# Nanobody variants against an N-acetylmuramoyl-L-alanine amidase

The target is an N-acetylmuramoyl-L-alanine amidase from Chitinibacteraceae.

Target sequence: MRKLRTTLLTLALAGVFSIAPATNAARIALDIGHNLAKPGTLSAYGETEFSYNLALAKVIAQTLRNAGHSVTLIGDDGLMNELKPRAEAAAGHDLFISVHHDSMKEEFLEEWLVNGQPQLMSERFRGYSLYVNSDGPEYARSLHCASQISAKLQEAGFSPTLHHTDNIAGENRPMLDRQLGIYQANFAVLRHNTIPAILLEAGVIRHPDEAKLLRLTTYQQKIAESIATAIHCHSVF

Starting nanobody, numbered sequentially rather than by an antibody scheme: QLQLVESGGGLVQAGGSMRLSCAASRNLERYIAGWHRQAPGKQRELVAKIVYSYADYADSVKGRFTISRDNTKNTVYLQMNSLKVEDTAVYYCAAVKLTSNHVYWGQGTQVTVSS

Modelled complex:
């Protein structure tokens, strides 16, 4: 028997009903990398990585909430200076995602002028990367989620970066999957987690074109939708 | 698509050993592969899974069971030692491609542990 809803609330989905949020709902811990005091790298335009991380994380959170998931933001006020508490705040959630934006090695950076001020840029590398910790207790689920997010990003027209594959000692991170842009890293936010945990470098903000794209709401929405489409990964297998 | 065929099940006495094999119709390198089991009247449960060089086990089988694979033979193994009557179940090979949520299942093989 079909129930008609008389409320003015608009559900965009056609009239199939179950109690869908309970069957697909996930509890996401969404970590905003860096903070106001130590804001990470700068973009090619002199904007802080933290500002990029926060802007993207807000779009991801909204997209996930619109899909029926709950999202806890970690470090969104910019005052969270410690890494281990970020991982500890994820306890009891289904998936931890740390949001970052990438740089590249200083040897590739050049000066250019932005409003008369020198800034550092390079067009040498662009693209996203994903990180998991193979020593973590939920490695298979972390890798599955990173792999599905990467696949959905590629379907949306994004490409992984390969600049973390060079074999300069102490500079590279072991590559787990070249096609998907997935790396092993022992980052504190991944190491101290007890749930499936991934870190996303959403793009290279030292690249002038990618830094501009990463400010666009439509670009951020494609990233967020790719994550939302993949989110069921945490409960499979 | 991917096909999985289990072999090696049967009857074994408690305390005994048994090895299950799962032949895949293609390479499993970019898959999570594993074994689930379903005892009569119970829900299917994960026993062991493997991706790359990482293996993970249900608490009830840790130290007794070992999952391994040979990607050159497209085969996944479950070595079961120190078997208990509680290990009696239908054992299913399963795999999911890293980029998908679709789980492929074998038809299952019966393992019966007698006391």
């Amino acid at each position: 028997m079909r129930k008609l809803r008389t409320t003015l609330l608009t559900l965009a989905l056609a009239g199939v009903f179950s109690i869908a949020p309970a069957t697909n709902a996930a509890r996401i811990a969404l970590d905003i990398g860096h903070n106001l005091a130590k804001p990470g790298t700068l973009s090619a335009y002199g904007e802080t990585e933290f500002s990029y991380n926060l802007a993207l994380a807000k779009v991801i959170a909204q997209t996930l909430r619109n899909a029926g998931h709950s999202v806890t933001l970690i470090g969104d006020d910019g005052l969270m200076n410690e890494l281990k508490p970020r991982a500890e705040a994820a306890a009891g959630h289904d998936l931890f995602i740390s949001v970052h934006h990438d740089s590249m090695k200083e040897e590739f950076l050049e000066e250019w002028l932005v409003n008369g001020q020198p800034q550092l840029m390079s067009e040498r590398f662009r693209g996203y990367s994903l990180y998991v910790n193979s020593d973590g207790p939920e490695y298979a689920r972390s890798l599955h989620c990173a792999s599905q997010i990467s696949a959905k990003l590629q379907e949306a027209g994004f490409s992984p970066t390969l600049h973390h594959t060079d074999n300069i000692a102490g500079e590279n991170r072991p590559m787990l999957d070249r096609q998907l842009g997935i790396y092993q890293a022992n980052f504190a936010v991944l190491r101290h987690n007890t749930i499936p945990a991934i870190l996303l470098e959403a793009g290279v903000i030292r690249h002038p074109d990618e830094a501009k794209l990463l400010r666009l709401t439509t670009y951020q929405q494609k990233i967020a939708e790719s994550i939302a489409t993949a989110i069921h990964c945490h409960s499979v297998f | 698509q991917l096909q999985l065929v289990e072999s090696g099940g049967g009857l074994v006495q408690a305390g005994g050993s048994m090895r299950l094999s799962c032949a895949a119709s293609r390479n499993l390198e970019r898959y999570i592969a594993g074994w689930h089991r379903q005892a009569p009247g119970k829900q299917r449960e994960l026993v062991a899974k493997i991706v790359y060089s990482y293996a993970d086990y249900a608490d009830s089988v840790k130290g007794r069971f070992t999952i391994s694979r040979d990607n050159t033979k497209n085969t996944v193994y479950l070595q079961m030692n120190s078997l208990k009557v509680e290990d009696t179940a239908v054992y299913y090979c399963a795999a999911v491609k890293l980029t998908s949520n679709h789980v492929y299942w074998g038809q299952g093989t019966q393992v019966t542990v007698s006391s």

All structures here are computed models, and every effect on binding is predicted from them rather than measured.

## 1. Leu98→Val and Ser100→Thr

With the CDR3 changes Leu98→Val and Ser100→Thr, engagement with the target likely fades relative to the starting design, which remains the incumbent. The binder's Leu98 rests against target Leu143, whereas the shorter valine meets target Ser147 instead. Thr100 keeps serine's backbone hydrogen bonds to target His144 and Gln148. Losing the hydrophobic leucine pairing is a plausible cause, though neither change is tested alone.

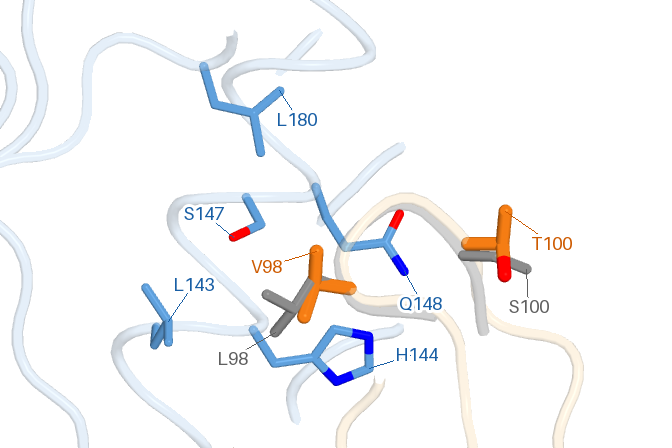
Leu98→Val and Ser100→Thr, with old side chains in gray, new ones in orange, and target residues including Leu143, His144 and Ser147 in blue. These views use one predicted model apiece and draw its polar contacts as dashes; a bond that most other predictions lack is treated as absent in the text.

## 2. Lys97→Gly and Thr99→Gly

In terms of predicted binding, Lys97→Gly with Thr99→Gly is a step backward from the incumbent. In CDR3, Thr99 nestles against target Ser147, Ala151 and Leu180, while glycine offers only a backbone hydrogen bond to Ser147. Binder position 97 loses its faint contact with target His144, and binder Lys49 its hydrogen bond to target Phe237. Two glycines probably both reduce packing and loosen the loop.

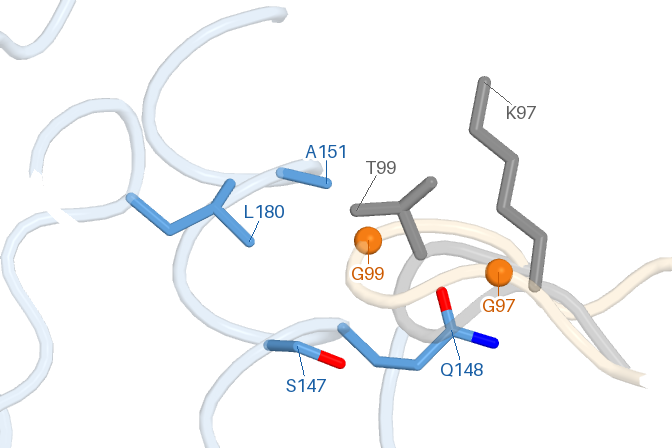
Lys97→Gly and Thr99→Gly with target Ser147, Gln148, Ala151 and Leu180.

## 3. Thr99→Val

The Thr99→Val mutant shows essentially unchanged binding in the model, so the incumbent stays. Valine has nearly threonine's shape, with a methyl replacing the hydroxyl, and fits against the same target residues: Ser147, Ala151 and Leu180. This suggests that shape matters more here than the hydroxyl does.

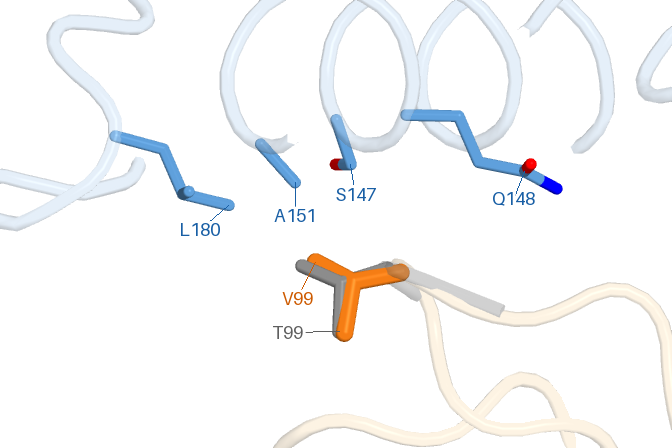
Thr99→Val beside target Ser147, Ala151 and Leu180.

## 4. Ala95→Tyr and Ser100→Asn

Carrying Ala95→Tyr and Ser100→Asn in CDR3, the binder is expected to attach less firmly than the incumbent. Tyrosine, like alanine, only grazes target Phe237, and asparagine preserves the backbone hydrogen bonds to target His144 and Gln148. The contacts do not explain the decline.

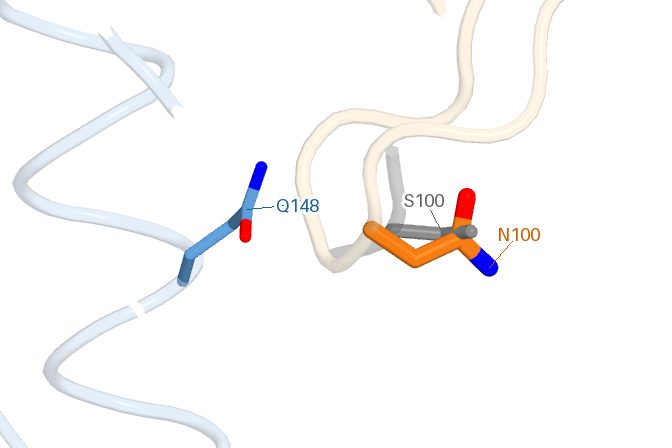
Ser100→Asn beside target Gln148.

## 5. Ile32→Met and Val103→Tyr

In silico, the affinity of the mutant with Ile32→Met and Val103→Tyr declines sharply relative to the incumbent. Ile32 in CDR1 lies against target Ala140, His144 and Phe237, and Val103 in CDR3 meets that same phenylalanine. The mutant cannot be placed reliably on the target, so its contacts are unknown. Longer or bulkier side chains may crowd this hydrophobic cluster.

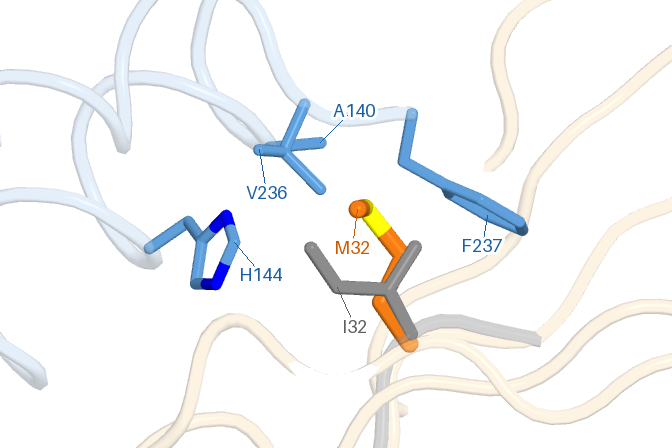
Ile32→Met, overlaid on the incumbent's pose, with target Ala140, His144, Val236 and Phe237.

## 6. Ser100→Leu and Asn101→Pro

With Ser100→Leu and Asn101→Pro in place, predicted binding is stronger than for the incumbent, and both CDR3 changes are carried forward. Position 100 keeps its backbone hydrogen bond to target His144 but loses the one to Gln148. Asparagine's hydrogen bond to target Gln148 and contact with Val236 give way to proline resting against Gln148. Meanwhile, binder Lys97 gains a backbone hydrogen bond to target His144. Proline may stiffen the loop in a favorable shape, but its contribution cannot be separated from leucine's.

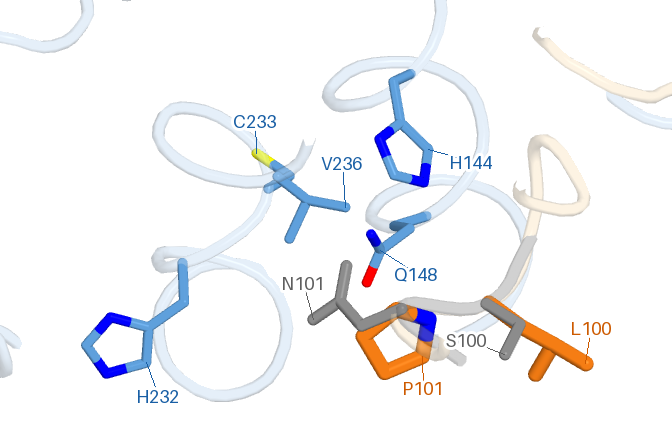
Ser100→Leu and Asn101→Pro near target His144, Gln148 and Val236.

## 7. Val96→Ile and Leu100→Thr

After Val96→Ile and Leu100→Thr in CDR3, engagement with the target likely weakens against the new incumbent. Isoleucine touches target His144, Val236 and Phe237 just as valine does, and threonine retains the backbone hydrogen bond to His144. With the same partners before and after, the cause remains unclear.

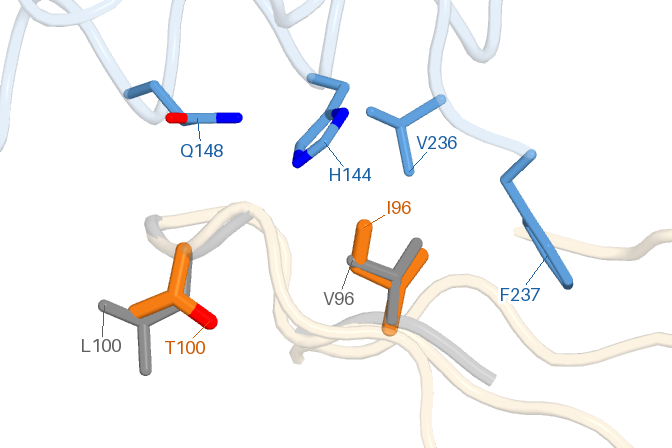
Val96→Ile and Leu100→Thr with target His144, Gln148, Val236 and Phe237.

## 8. Tyr54→Lys

For modelled binding, Tyr54→Lys is a large improvement, and this mutant becomes the incumbent. The CDR2 tyrosine leans only on target Tyr139. Lysine keeps that contact, reaches target Ser134 and forms a salt bridge with Asp135 in the same target loop. Binder Tyr52 also gains a hydrogen bond to target Asp177. Lysine probably suits this spot because its hydrocarbon stem can lie against the aromatic ring while its positive tip meets the carboxylate.

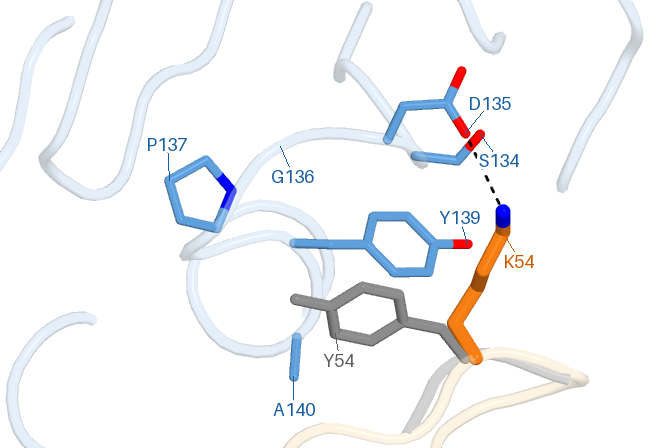
Tyr54→Lys with target Ser134, Asp135 and Tyr139.

## 9. Thr99→Ala and Leu100→Val

The mutant combining Thr99→Ala and Leu100→Val shows poorer predicted binding than the incumbent. Alanine still touches target Ser147 but falls short of Ala151 and Leu180, while valine loses the backbone hydrogen bond to target His144. Several contacts elsewhere disappear too, including that of binder Val96 with target Val236. As in mutant 2, a small residue at 99 may leave its space underfilled.

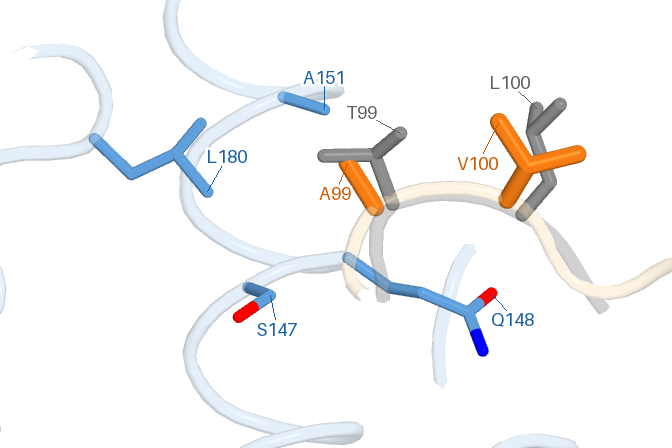
Thr99→Ala and Leu100→Val with target Ser147, Gln148, Ala151 and Leu180.

## 10. Lys97→Arg and Thr99→Leu

Carrying Lys97→Arg and Thr99→Leu, the binder is predicted to attach far less firmly. In the incumbent, the Lys97 backbone bonds to target His144, and Thr99 fits against target Ser147, Ala151 and Leu180. Modelling gives no trustworthy arrangement for the mutant. Leucine may be too large for a site that accepts threonine and valine, although arginine could also be responsible.

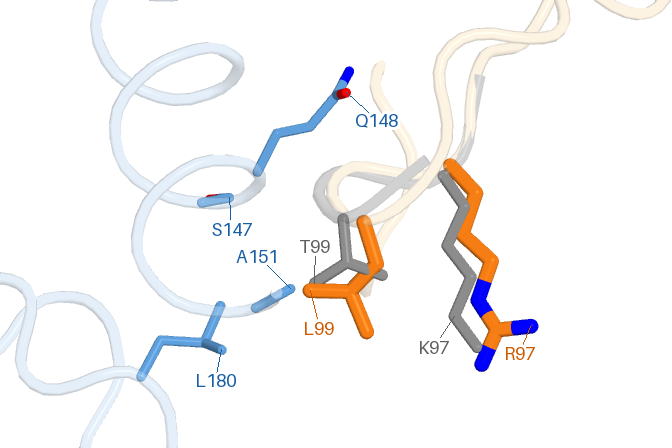
Lys97→Arg and Thr99→Leu with target Ser147, Ala151 and Leu180.

## 11. Asp56→Pro and Leu100→Val

With Asp56→Pro and Leu100→Val, computed affinity falls far below the incumbent's. Asp56 in CDR2 merely brushes target Pro137, and proline makes no lasting contact. Val100 keeps the backbone hydrogen bond to target His144 this time, but binder Leu46 and Val96 lose contact with target Phe237 and Val236, respectively. These losses seem modest for such a drop, so proline may also strain the CDR2 backbone.

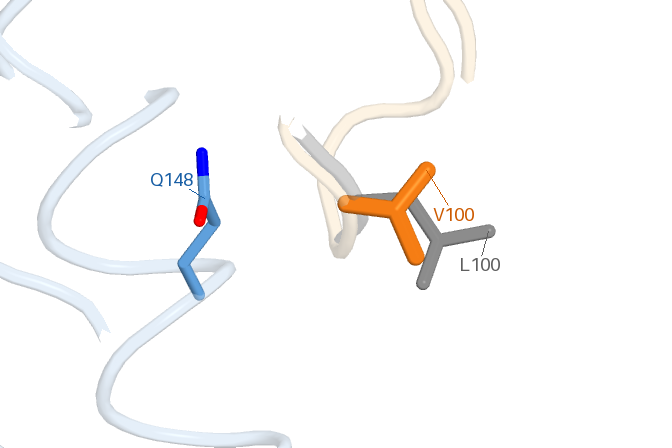
Leu100→Val beside target Gln148.

## 12. Leu98→Val and Pro101→Gln

With Leu98→Val and Pro101→Gln in CDR3, modelled binding is weaker than for the incumbent. Valine again trades target Leu143 for Ser147. Proline touches the target only lightly in this incumbent, whereas glutamine hydrogen-bonds to target Gln148 and the His232 backbone and meets Val236. Binder Lys97, however, loses its backbone bond to target His144. The added polar contacts apparently cannot offset what leucine, proline or both provide.

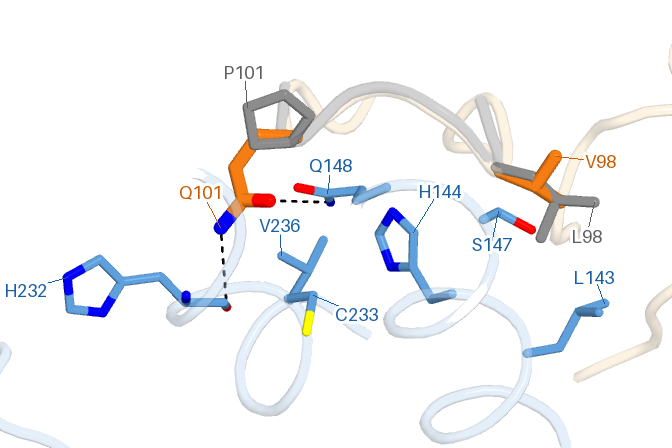
Leu98→Val and Pro101→Gln with target Leu143, His144, Gln148 and His232.

## 13. Gly34→Asn

The Gly34→Asn mutant's engagement with the target likely fades relative to the incumbent. Either residue at this CDR1 position only skims target Phe237, but with asparagine, binder His36 and Leu46 lose their contacts with Phe237, and binder Lys49 loses its hydrogen bond to that residue's backbone. Having no side chain, glycine probably leaves room for its neighbors to close around the phenylalanine.

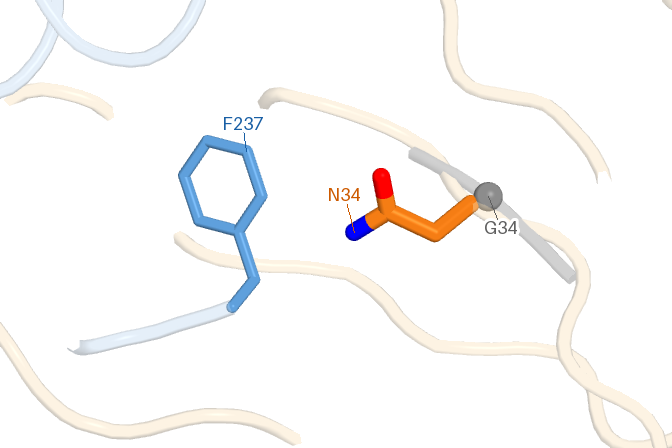
Gly34→Asn beside target Phe237.

## 14. Arg30→Lys and Asp56→Glu

In terms of predicted binding, Arg30→Lys with Asp56→Glu improves on the incumbent, and both changes are kept. In CDR1, lysine preserves arginine's salt bridge with target Asp177. In CDR2, the longer glutamate hydrogen-bonds to the backbone of target Tyr139 and Ala140, where aspartate only brushes Pro137. These bonds may outweigh both the nearby negative charge of target Glu138 and a few contacts lost elsewhere, although neither change is isolated.

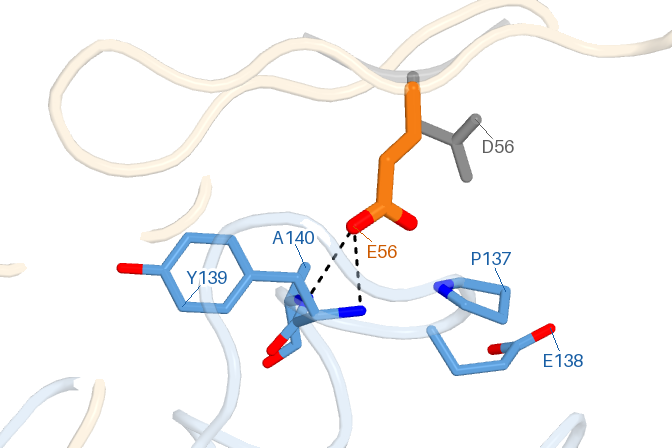
Asp56→Glu with target Pro137, Glu138, Tyr139 and Ala140.

## 15. Lys49→Arg and Tyr52→Val

The CDR2 mutant with Lys49→Arg and Tyr52→Val shows much poorer predicted binding than the incumbent. Arginine keeps lysine's contacts with target Ala140 and Phe237, remains near the positive Arg141, and adds a salt bridge with Glu138. Tyrosine lies against target Leu143 and hydrogen-bonds to the Leu176 backbone, whereas valine scarcely reaches the target. Losing the tyrosine may cost more than the salt bridge returns, or arginine itself may fit poorly.

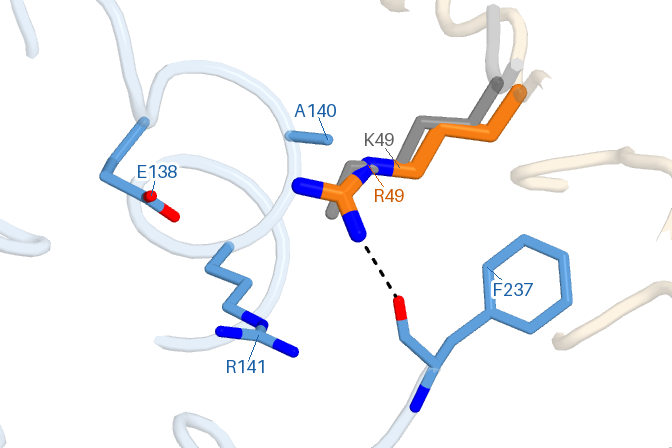
Lys49→Arg with target Glu138, Ala140, Arg141 and Phe237.

## The resulting design

Mutant 14 is the best overall, with far better predicted binding than the start. It carries Arg30→Lys, Tyr54→Lys, Asp56→Glu, Ser100→Leu and Asn101→Pro.

Final sequence: QLQLVESGGGLVQAGGSMRLSCAASRNLEKYIAGWHRQAPGKQRELVAKIVYSKAEYADSVKGRFTISRDNTKNTVYLQMNSLKVEDTAVYYCAAVKLTLPHVYWGQGTQVTVSS

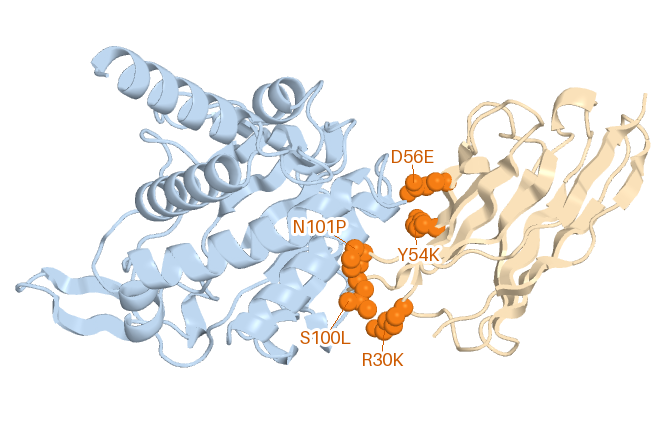
The final complex, with the target in pale blue, the binder in pale orange, and side chains that differ from the start as orange spheres.

## What this target wants

The predictions favor a largely hydrophobic center. Binder Ile32, His36, Lys49, Ala94 and Val96 surround target Phe237, with Gly34 apparently leaving room, while binder Val51, Tyr52 and Leu98 cover target Leu143. In CDR3, they favor threonine or valine at 99, leucine and proline together at 100 and 101, and backbone hydrogen bonds to target His144.

Around this center, the models prefer long, charged side chains. The clearest case is binder Lys54, which reaches target Asp135. Binder Lys30, paired with target Asp177, and binder Glu56, bonded to the target backbone, are supported only jointly.

The predictions argue against asparagine at binder position 34. Less certainly, because the changes come in pairs, they disfavor extra bulk around target Phe237, shorter side chains at binder positions 52 and 98, a smaller or larger residue at 99, and proline at 56. An added hydrogen bond or salt bridge does not ensure better predicted binding when existing packing is lost.